Substitutions in a nanobody designed against a Methanomethylovorans Fic/DOC family protein

Target, a Fic/DOC family protein from Methanomethylovorans (possibly a single domain): MYIVTADNIKDIHDEVIANSGGSPGVLIIGTLEHISFECNRKQRAFVKAAVALHGVVTMHPFFDGNKRTGLAIAYVILRSHGYELQAEEEDIIDFLLQVACYKVDLKGVEEWFRKSTVRA

Starting nanobody, numbered sequentially rather than by an antibody scheme: QVQLQESGGGLVQAGGSLRLSCVASGRTPRPLEMVWFRQAPGKERKFVAAIFLDYTNYAESVKGRFTISRDNAKNTVHLQMNSLKPEDTAVYYCHSFDISNFRFYWGKGTQVTVSS

In silico complex, binder last:
């Protein structure tokens, strides 16, 4: 995925809710459009994935599943650029909680991806 | 828990074709992402192909020869392997990332042997 759209993020969210549960629905549609626009301004895989994850997790465009959706879209971006996520369940949970609590900025998310991925 | 089972491996001559299948069952009968890896004797596991929704990705060494596809009605992912080479000889593993619990799952593998 080299071009990110609001529809892409929404489709991924629908799949996340179908698999993990929670209430479907977009809380703020303008936020999805903003996140997709900012992602497409970035060419580097880790930066693009960081914008997507940080944006969805911190701006809460959905009623439920923002952390999982943020990770899922970033995962698709990373896979498309030839990177595989390798992290323990506990590290993923801790990282997402820190992002949601505003303890990790965009650069921090980018660095976490660099440490937590391998070239596939 | 998710359970993954591969099938369709075997012995084939170079230039031939095989079709692998991976069936997912258990708590998450429709996995978000399915991945094929392969491991040649004495080598590390290497990425082959992945499918997430409608997004597909391929290792450069298999691009144009292998096709990954998904049948959601049967919770099955396929790997169509064409123009097989001796270098494709490996155990092929099905792999999934469960976004609901952030866990990774592996199948037991199926042997593919390509003779010259």
């Amino acid at each position: 995925m080299y071009i990110v759209t609001a529809d892409n993020i929404k489709d991924i969210h629908d799949e996340v809710i179908a698999n993990s549960g929670g209430s479907p629905g977009v809380l703020i549609i303008g936020t999805l459009e903003h996140i997709s626009f900012e992602c497409n301004r970035k060419q580097r895989a880790f930066v693009k994935a960081a914008v997507a994850l940080h944006g969805v997790v911190t701006m809460h465009p959905f009623f439920d599943g923002n952390k999982r959706t943020g990770l899922a879209i970033a995962y698709v971006i990373l896979r498309s650029h030839g990177y595989e996520l390798q992290a323990e369940e506990e590290d993923i949970i801790d990282f997402l909680l820190q992002v949601a609590c505003y303890k990790v900025d965009l650069k921090g998310v980018e660095e976490w991806f660099r440490k937590s991925t391998v070239r596939a | 828990q998710v359970q993954l089972q591969e099938s369709g491996g075997g012995l084939v001559q170079a230039g031939g074709s095989l079709r692998l299948s991976c069936v997912a069952s258990g708590r998450t009968p429709r996995p978000l992402e399915m991945v094929w890896f392969r491991q040649a004797p004495g080598k590390e596991r290497k990425f082959v192909a992945a499918i997430f929704l409608d997004y597909t990705n391929y290792a450069e060494s298999v691009k144009g020869r292998f096709t990954i596809s998904r049948d959601n009605a049967k919770n099955t992912v396929h790997l169509q392997m064409n123009s097989l080479k001796p270098e494709d000889t490996a155990v092929y593993y099905c792999h999934s990332f469960d976004i609901s619990n952030f866990r990774f799952y592996w199948g037991k593998g199926t042997q593919v042997t390509v003779s010259s």

All structures and binding outcomes described here were predicted by computation, and none was measured.

The first mutant carried F104V in the binder's CDR3, where F104 only grazed target L85 and A87. When F104V was introduced, the predicted complex was far weaker, and the starting sequence remained the working design. The mutant could not be placed on the target with confidence. Such light contacts hardly explained the loss, although the phenylalanine may have supported the loop's shape.

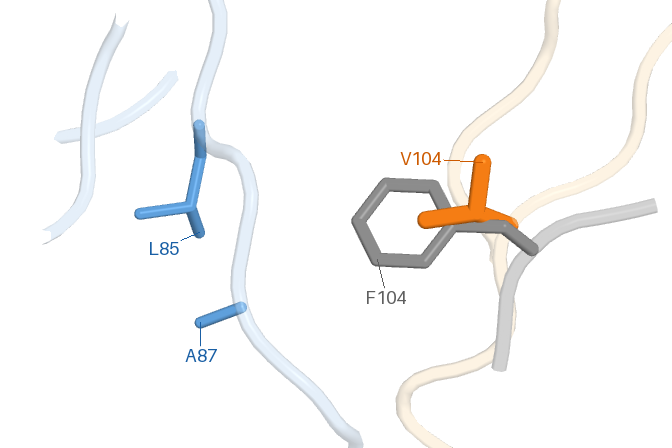
F104V near target L85 and A87, with the old side chain in gray, the new one in orange and target residues in blue. Only one of the repeated predictions is pictured each time, with dashes for its possible hydrogen bonds; the discussion ignores those that don't recur across predictions.

F97Q changed a CDR3 phenylalanine that lay against target L71, Y75 and I92. Predicted binding moved sharply downward, and the substitution was dropped. No reliable binding arrangement emerged. A polar amide was probably a poor replacement for an aromatic ring on this hydrophobic patch.

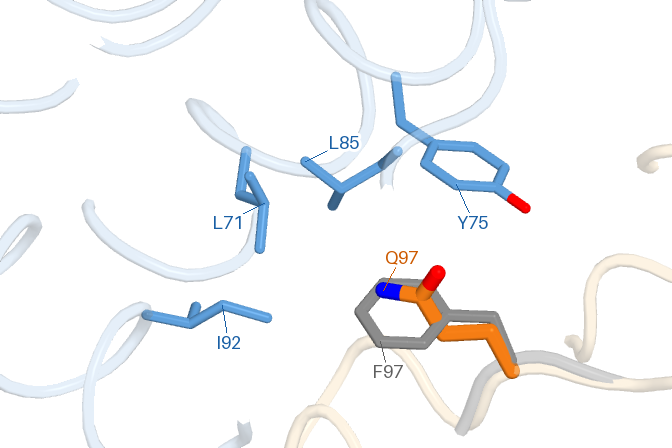
F97Q laid onto the earlier design's pose, with target L71, Y75, L85 and I92.

S100T added a methyl group to a CDR3 serine that touched target S20 and made a backbone hydrogen bond to target R68. For this mutant, predicted association was disfavored relative to the working design, so serine stayed. T100 kept both interactions, but packing shifted elsewhere, with binder F52 exchanging target Y75 for I12 and binder Y55 leaving target V76. The branched side chain may have slightly altered how the binder sat.

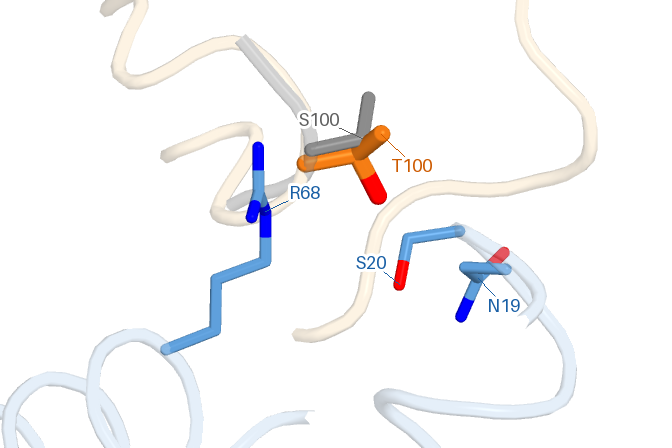
S100T with target N19, S20 and R68.

F104Y placed a hydroxyl on the CDR3 ring that lightly brushed target L85 and A87. Modelling indicated a greatly weakened interface, and F104 was retained. Y104 packed on L85 and hydrogen-bonded to the backbone of L85 and A87, while binder F97 gained target L85 but lost L71. The new bonds may not have repaid the cost of removing water from polar groups and disturbing F97. Neither a smaller nor a more polar side chain had matched phenylalanine here.

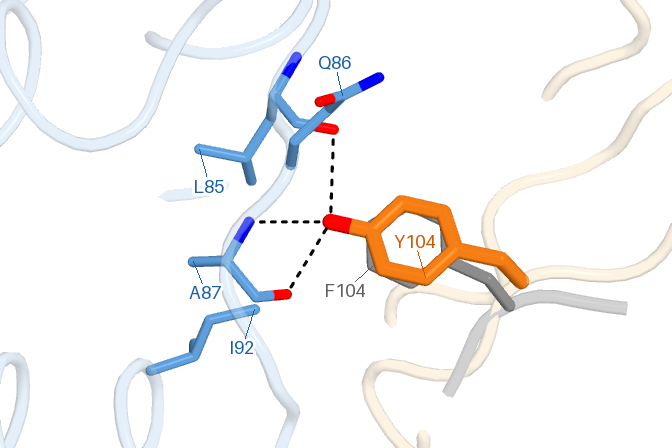
F104Y with target L85, Q86, A87 and I92.

R30S shortened a CDR1 arginine that made only marginal contact with target E15 and N19. With R30S introduced, the modelled complex was much weaker, and the working design stood. The mutant's position on the target was uncertain. Attraction between the arginine and acidic E15 may have mattered more than their slight contact suggested.

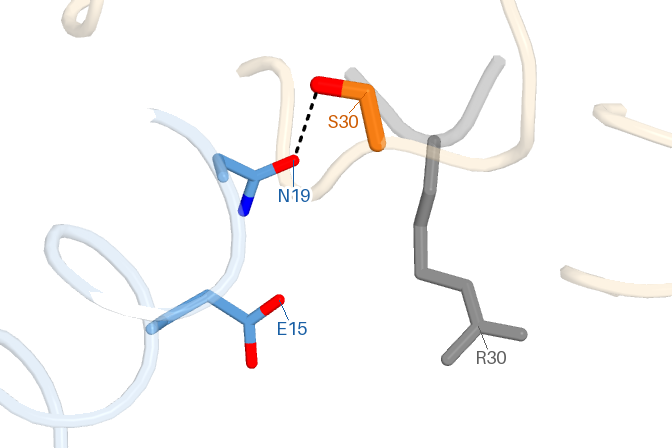
R30S with target E15 and N19.

F102Y altered the CDR3 residue nestled among target R68, L71, E89, I92, I93 and L96. The direction of predicted binding was upward, and this mutant became the working design. Y102 touched the same residues. Binder F52, I99 and F104 gained packing on target I12, R68 and L85, respectively, while binder S100 lost its backbone hydrogen bond to R68. Tyrosine plausibly suited a hydrophobic site bordered by charged residues, although no hydrogen bond from its hydroxyl was evident.

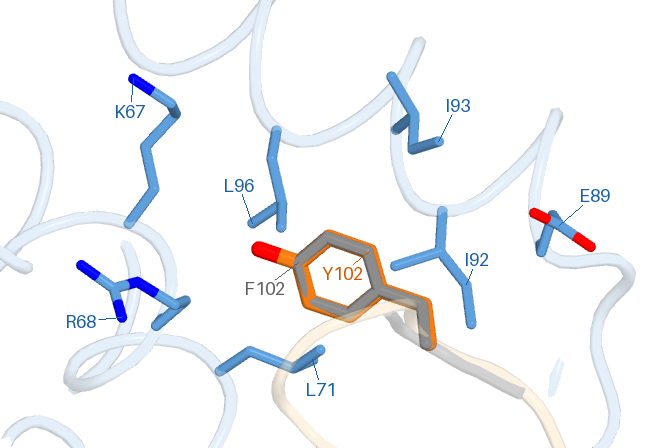
F102Y among target K67, R68, L71, E89, I92, I93 and L96.

Y102M replaced that tyrosine, which spanned target R68, L71, E89, I92, I93 and L96, with a flexible side chain. For the methionine mutant, computed association was strongly disfavored, and Y102 was kept. M102 reached only L71, I93 and L96, although binder F104 now touched target I92. Hydrophobicity alone seemed insufficient at a site that a broad ring filled more completely.

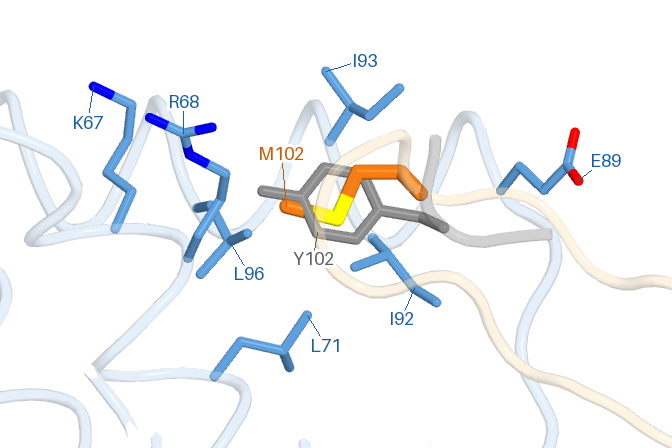
Y102M among target K67, R68, L71, E89, I92, I93 and L96.

P29R changed a CDR1 proline that had no consistent contact with the target. The model left the strength of the interface about the same, and the substitution was not carried forward. R29 hydrogen-bonded to the backbone of target A18 and rested against N19 and S20. Binder R30 gained a backbone hydrogen bond to target N19, while binder I99 lost target A72. The added contacts may have been offset by the loss of proline's rigidity.

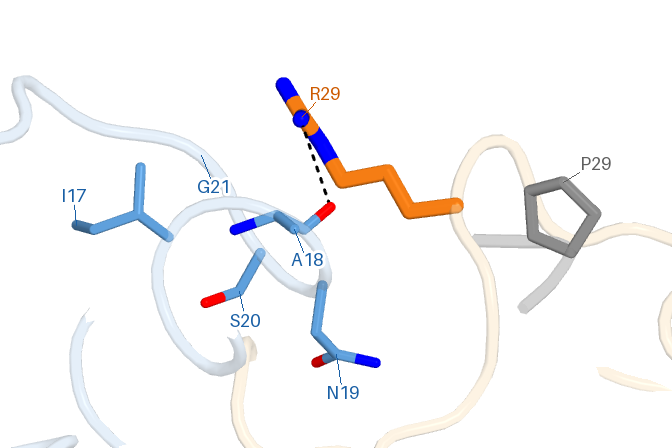
P29R with target A18, N19 and S20, the old binder laid onto the new pose.

N57Q lengthened a CDR2 side chain that lay against target R79. When N57Q was introduced, the predicted complex was tighter, and the working design became F102Y+N57Q. Q57 hydrogen-bonded to the backbone of target R79 and S80 and packed on S80. The extra methylene probably brought the amide within reach of the backbone at this helix end. Elsewhere, binder V35 met target R79, binder R30 made a backbone hydrogen bond to target N19, and binder Y55 gained target Y2 while losing its hydrogen bond to target N8.

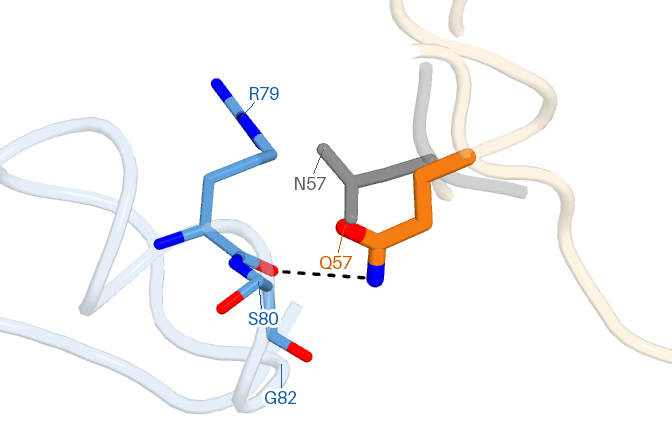
N57Q with target R79, S80 and G82.

Y102F removed the hydroxyl from the CDR3 ring contacting target R68, L71, E89, I92, I93 and L96, with Q57 now present. Predicted binding fell steeply, so tyrosine remained. F102 lost E89, binder F97 lost target I92, and binder Y55 lost target M1 and V76, despite some new packing elsewhere. Tyrosine was thus preferred with either residue at binder position 57, perhaps because its polar tip suited the charged rim and helped seat the whole binder.

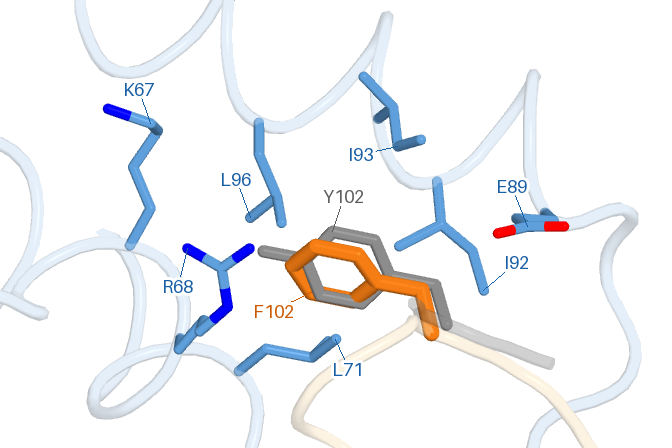
Y102F among target K67, R68, L71, E89, I92, I93 and L96.

L53R put a positive charge in CDR2, where leucine packed against target I12 and E15. For the binder carrying L53R, predicted association was heavily disfavored relative to the working design, and it was set aside. R53 formed a salt bridge with E15 and touched I12 and V76. However, binder L32 lost E15, and binder E33 lost both its hydrogen bond and its packing with target Y75. Accommodating the long, charged side chain apparently rearranged its neighbors at a cost greater than the salt bridge returned.

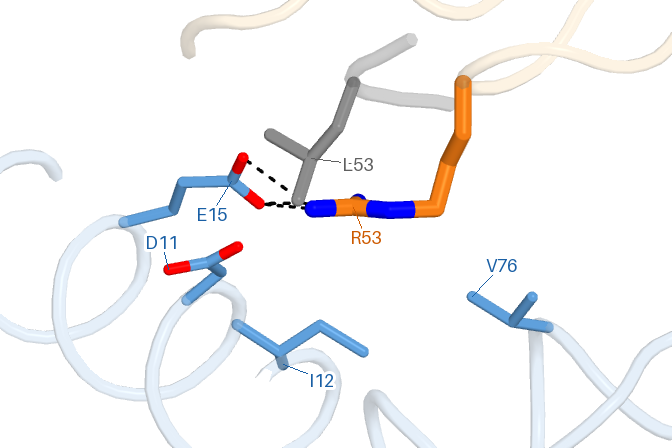
L53R with target D11, I12, E15 and V76.

Y55R replaced the CDR2 tyrosine that covered target M1, Y2, V76 and S80. The modelled interface was markedly weakened, and the working design was unchanged. R55 contacted only Y2, through packing and a hydrogen bond. Farther away, binder H95 lost a hydrogen bond to target E84, and binder F97 lost target L85. Arginine seemed unable to cover this partly hydrophobic surface as the ring had.

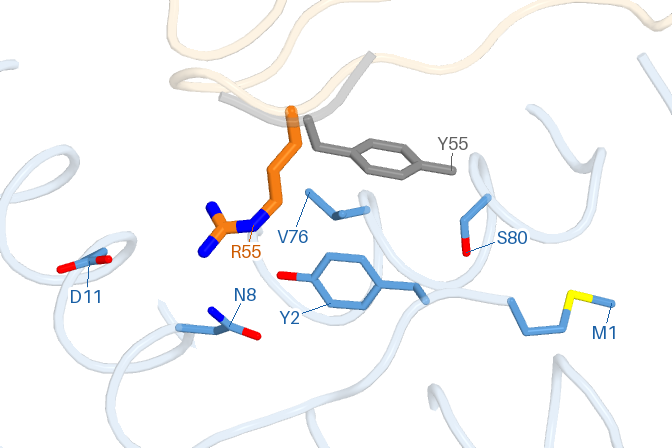
Y55R with target M1, Y2, N8, D11, V76 and S80.

Y55F removed only the hydroxyl from the ring lying on target M1, Y2, V76 and S80. With Y55F introduced, the predicted complex was essentially no different, and Y55 was left in place. F55 preserved all of these contacts. The ring therefore appeared to do the work here, unlike at binder position 102, where the hydroxyl also mattered.

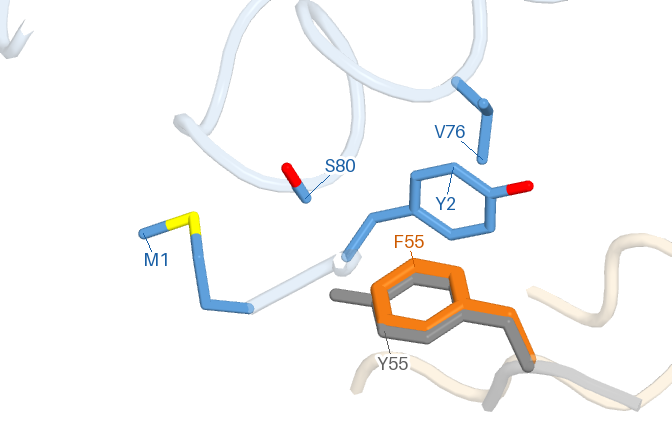
Y55F with target M1, Y2, V76 and S80.

R103K exchanged one basic residue for another in CDR3, where arginine packed on target E89 and formed a salt bridge with it. Predicted binding showed no clear movement in either direction, and R103 was retained. K103 still lay against E89 but lacked the salt bridge. That pairing may have contributed little, or a nearby positive charge may have sufficed.

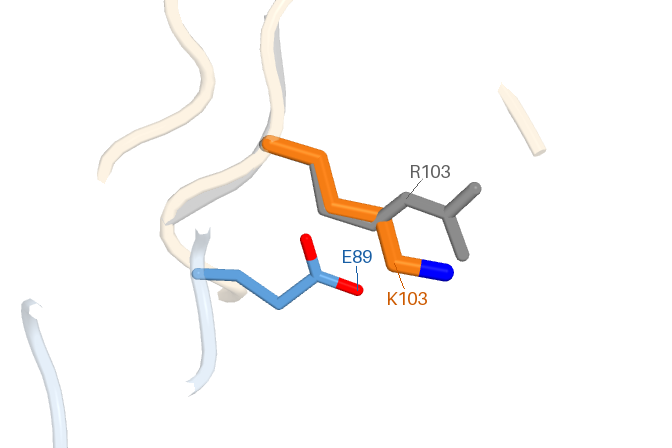
R103K with target E89.

Y55M substituted a flexible, nonpolar side chain for the CDR2 ring on target M1, Y2, V76 and S80. Computed association for this mutant was less favorable than for the working design, and it was not adopted. M55 touched only Y2. Together with the arginine and phenylalanine mutants, this suggested that the site needed a flat aromatic surface, with an uncharged chain being less damaging than a charged one.

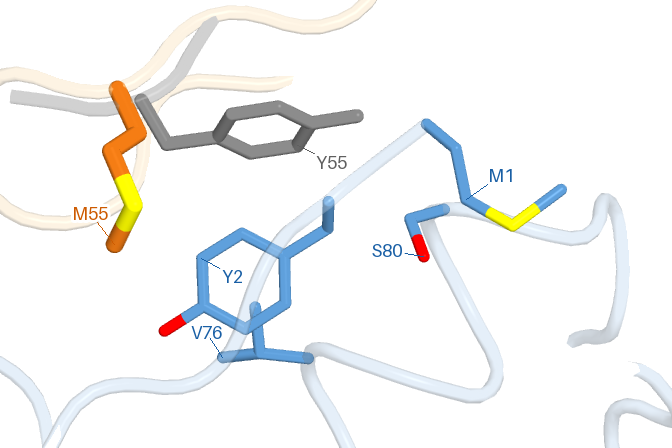
Y55M with target M1, Y2, V76 and S80.

L32Y enlarged a CDR1 leucine that rested against target E15. Modelling pointed to a much weaker interface, and leucine was kept. Y32 made no persistent contact with the target, and binder Y55 lost target M1 and S80. The larger ring probably could not occupy the leucine's place and may have shifted the neighboring loop.

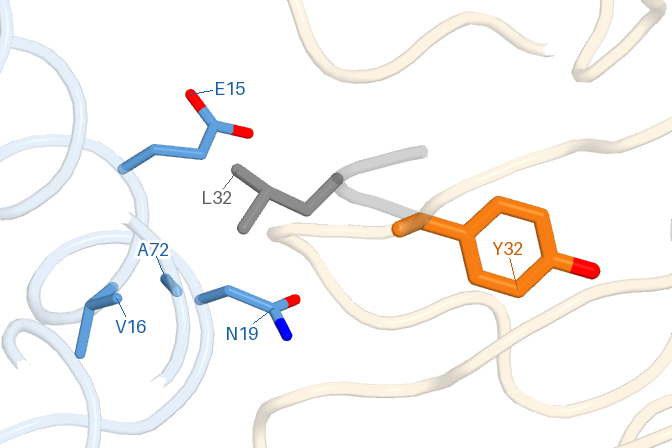
L32Y with target E15, V16, N19 and A72.

The best design overall was F102Y+N57Q. It had a confidently modelled interface and was predicted to bind far better than the starting nanobody.

Its sequence was: QVQLQESGGGLVQAGGSLRLSCVASGRTPRPLEMVWFRQAPGKERKFVAAIFLDYTQYAESVKGRFTISRDNAKNTVHLQMNSLKPEDTAVYYCHSFDISNYRFYWGKGTQVTVSS

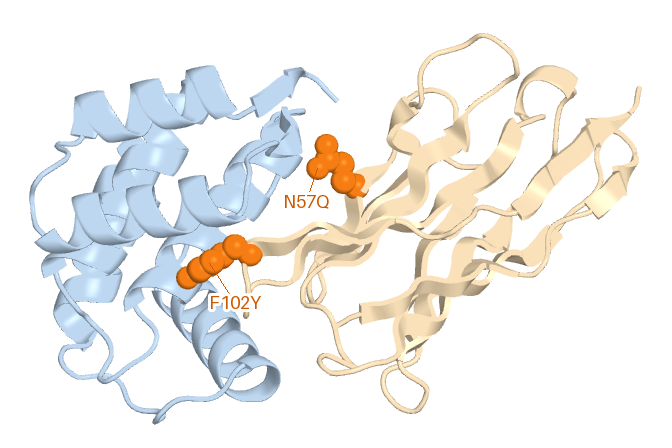
The whole final complex, with the target in pale blue, the binder in pale orange and the side chains at binder positions 57 and 102 as orange spheres.

Taken together, the predictions favored aromatic coverage of the target's hydrophobic surfaces. In CDR3, this meant tyrosine at position 102, between target L71, I92, I93 and L96 and the charged R68 and E89, with F97 on target L71, Y75, L85 and I92, and F104 beside target L85. In CDR2, they favored tyrosine or phenylalanine at position 55, over target M1, Y2, V76 and S80. Leucine was preferred to the larger residues tried at binder positions 32 and 53, near target E15.

Among polar residues, the predictions favored glutamine at binder position 57 to reach the backbone of target R79 and S80, a small serine at 100, and arginine at 30, which formed a salt bridge with target E15 in the final complex. Either basic residue served at 103. Binder E33, paired with target Y75 and R79, and F52, on target I12, Y75 and V76, also formed part of the interface but were not varied.

The predictions argued against replacing the binder's interface rings with small or flexible side chains, placing arginine at 53 or 55, or adding a hydroxyl at 104. A new hydrogen bond or salt bridge did not by itself improve predicted binding, and lightly contacting residues such as binder R30 and F104 were not safe to treat as dispensable.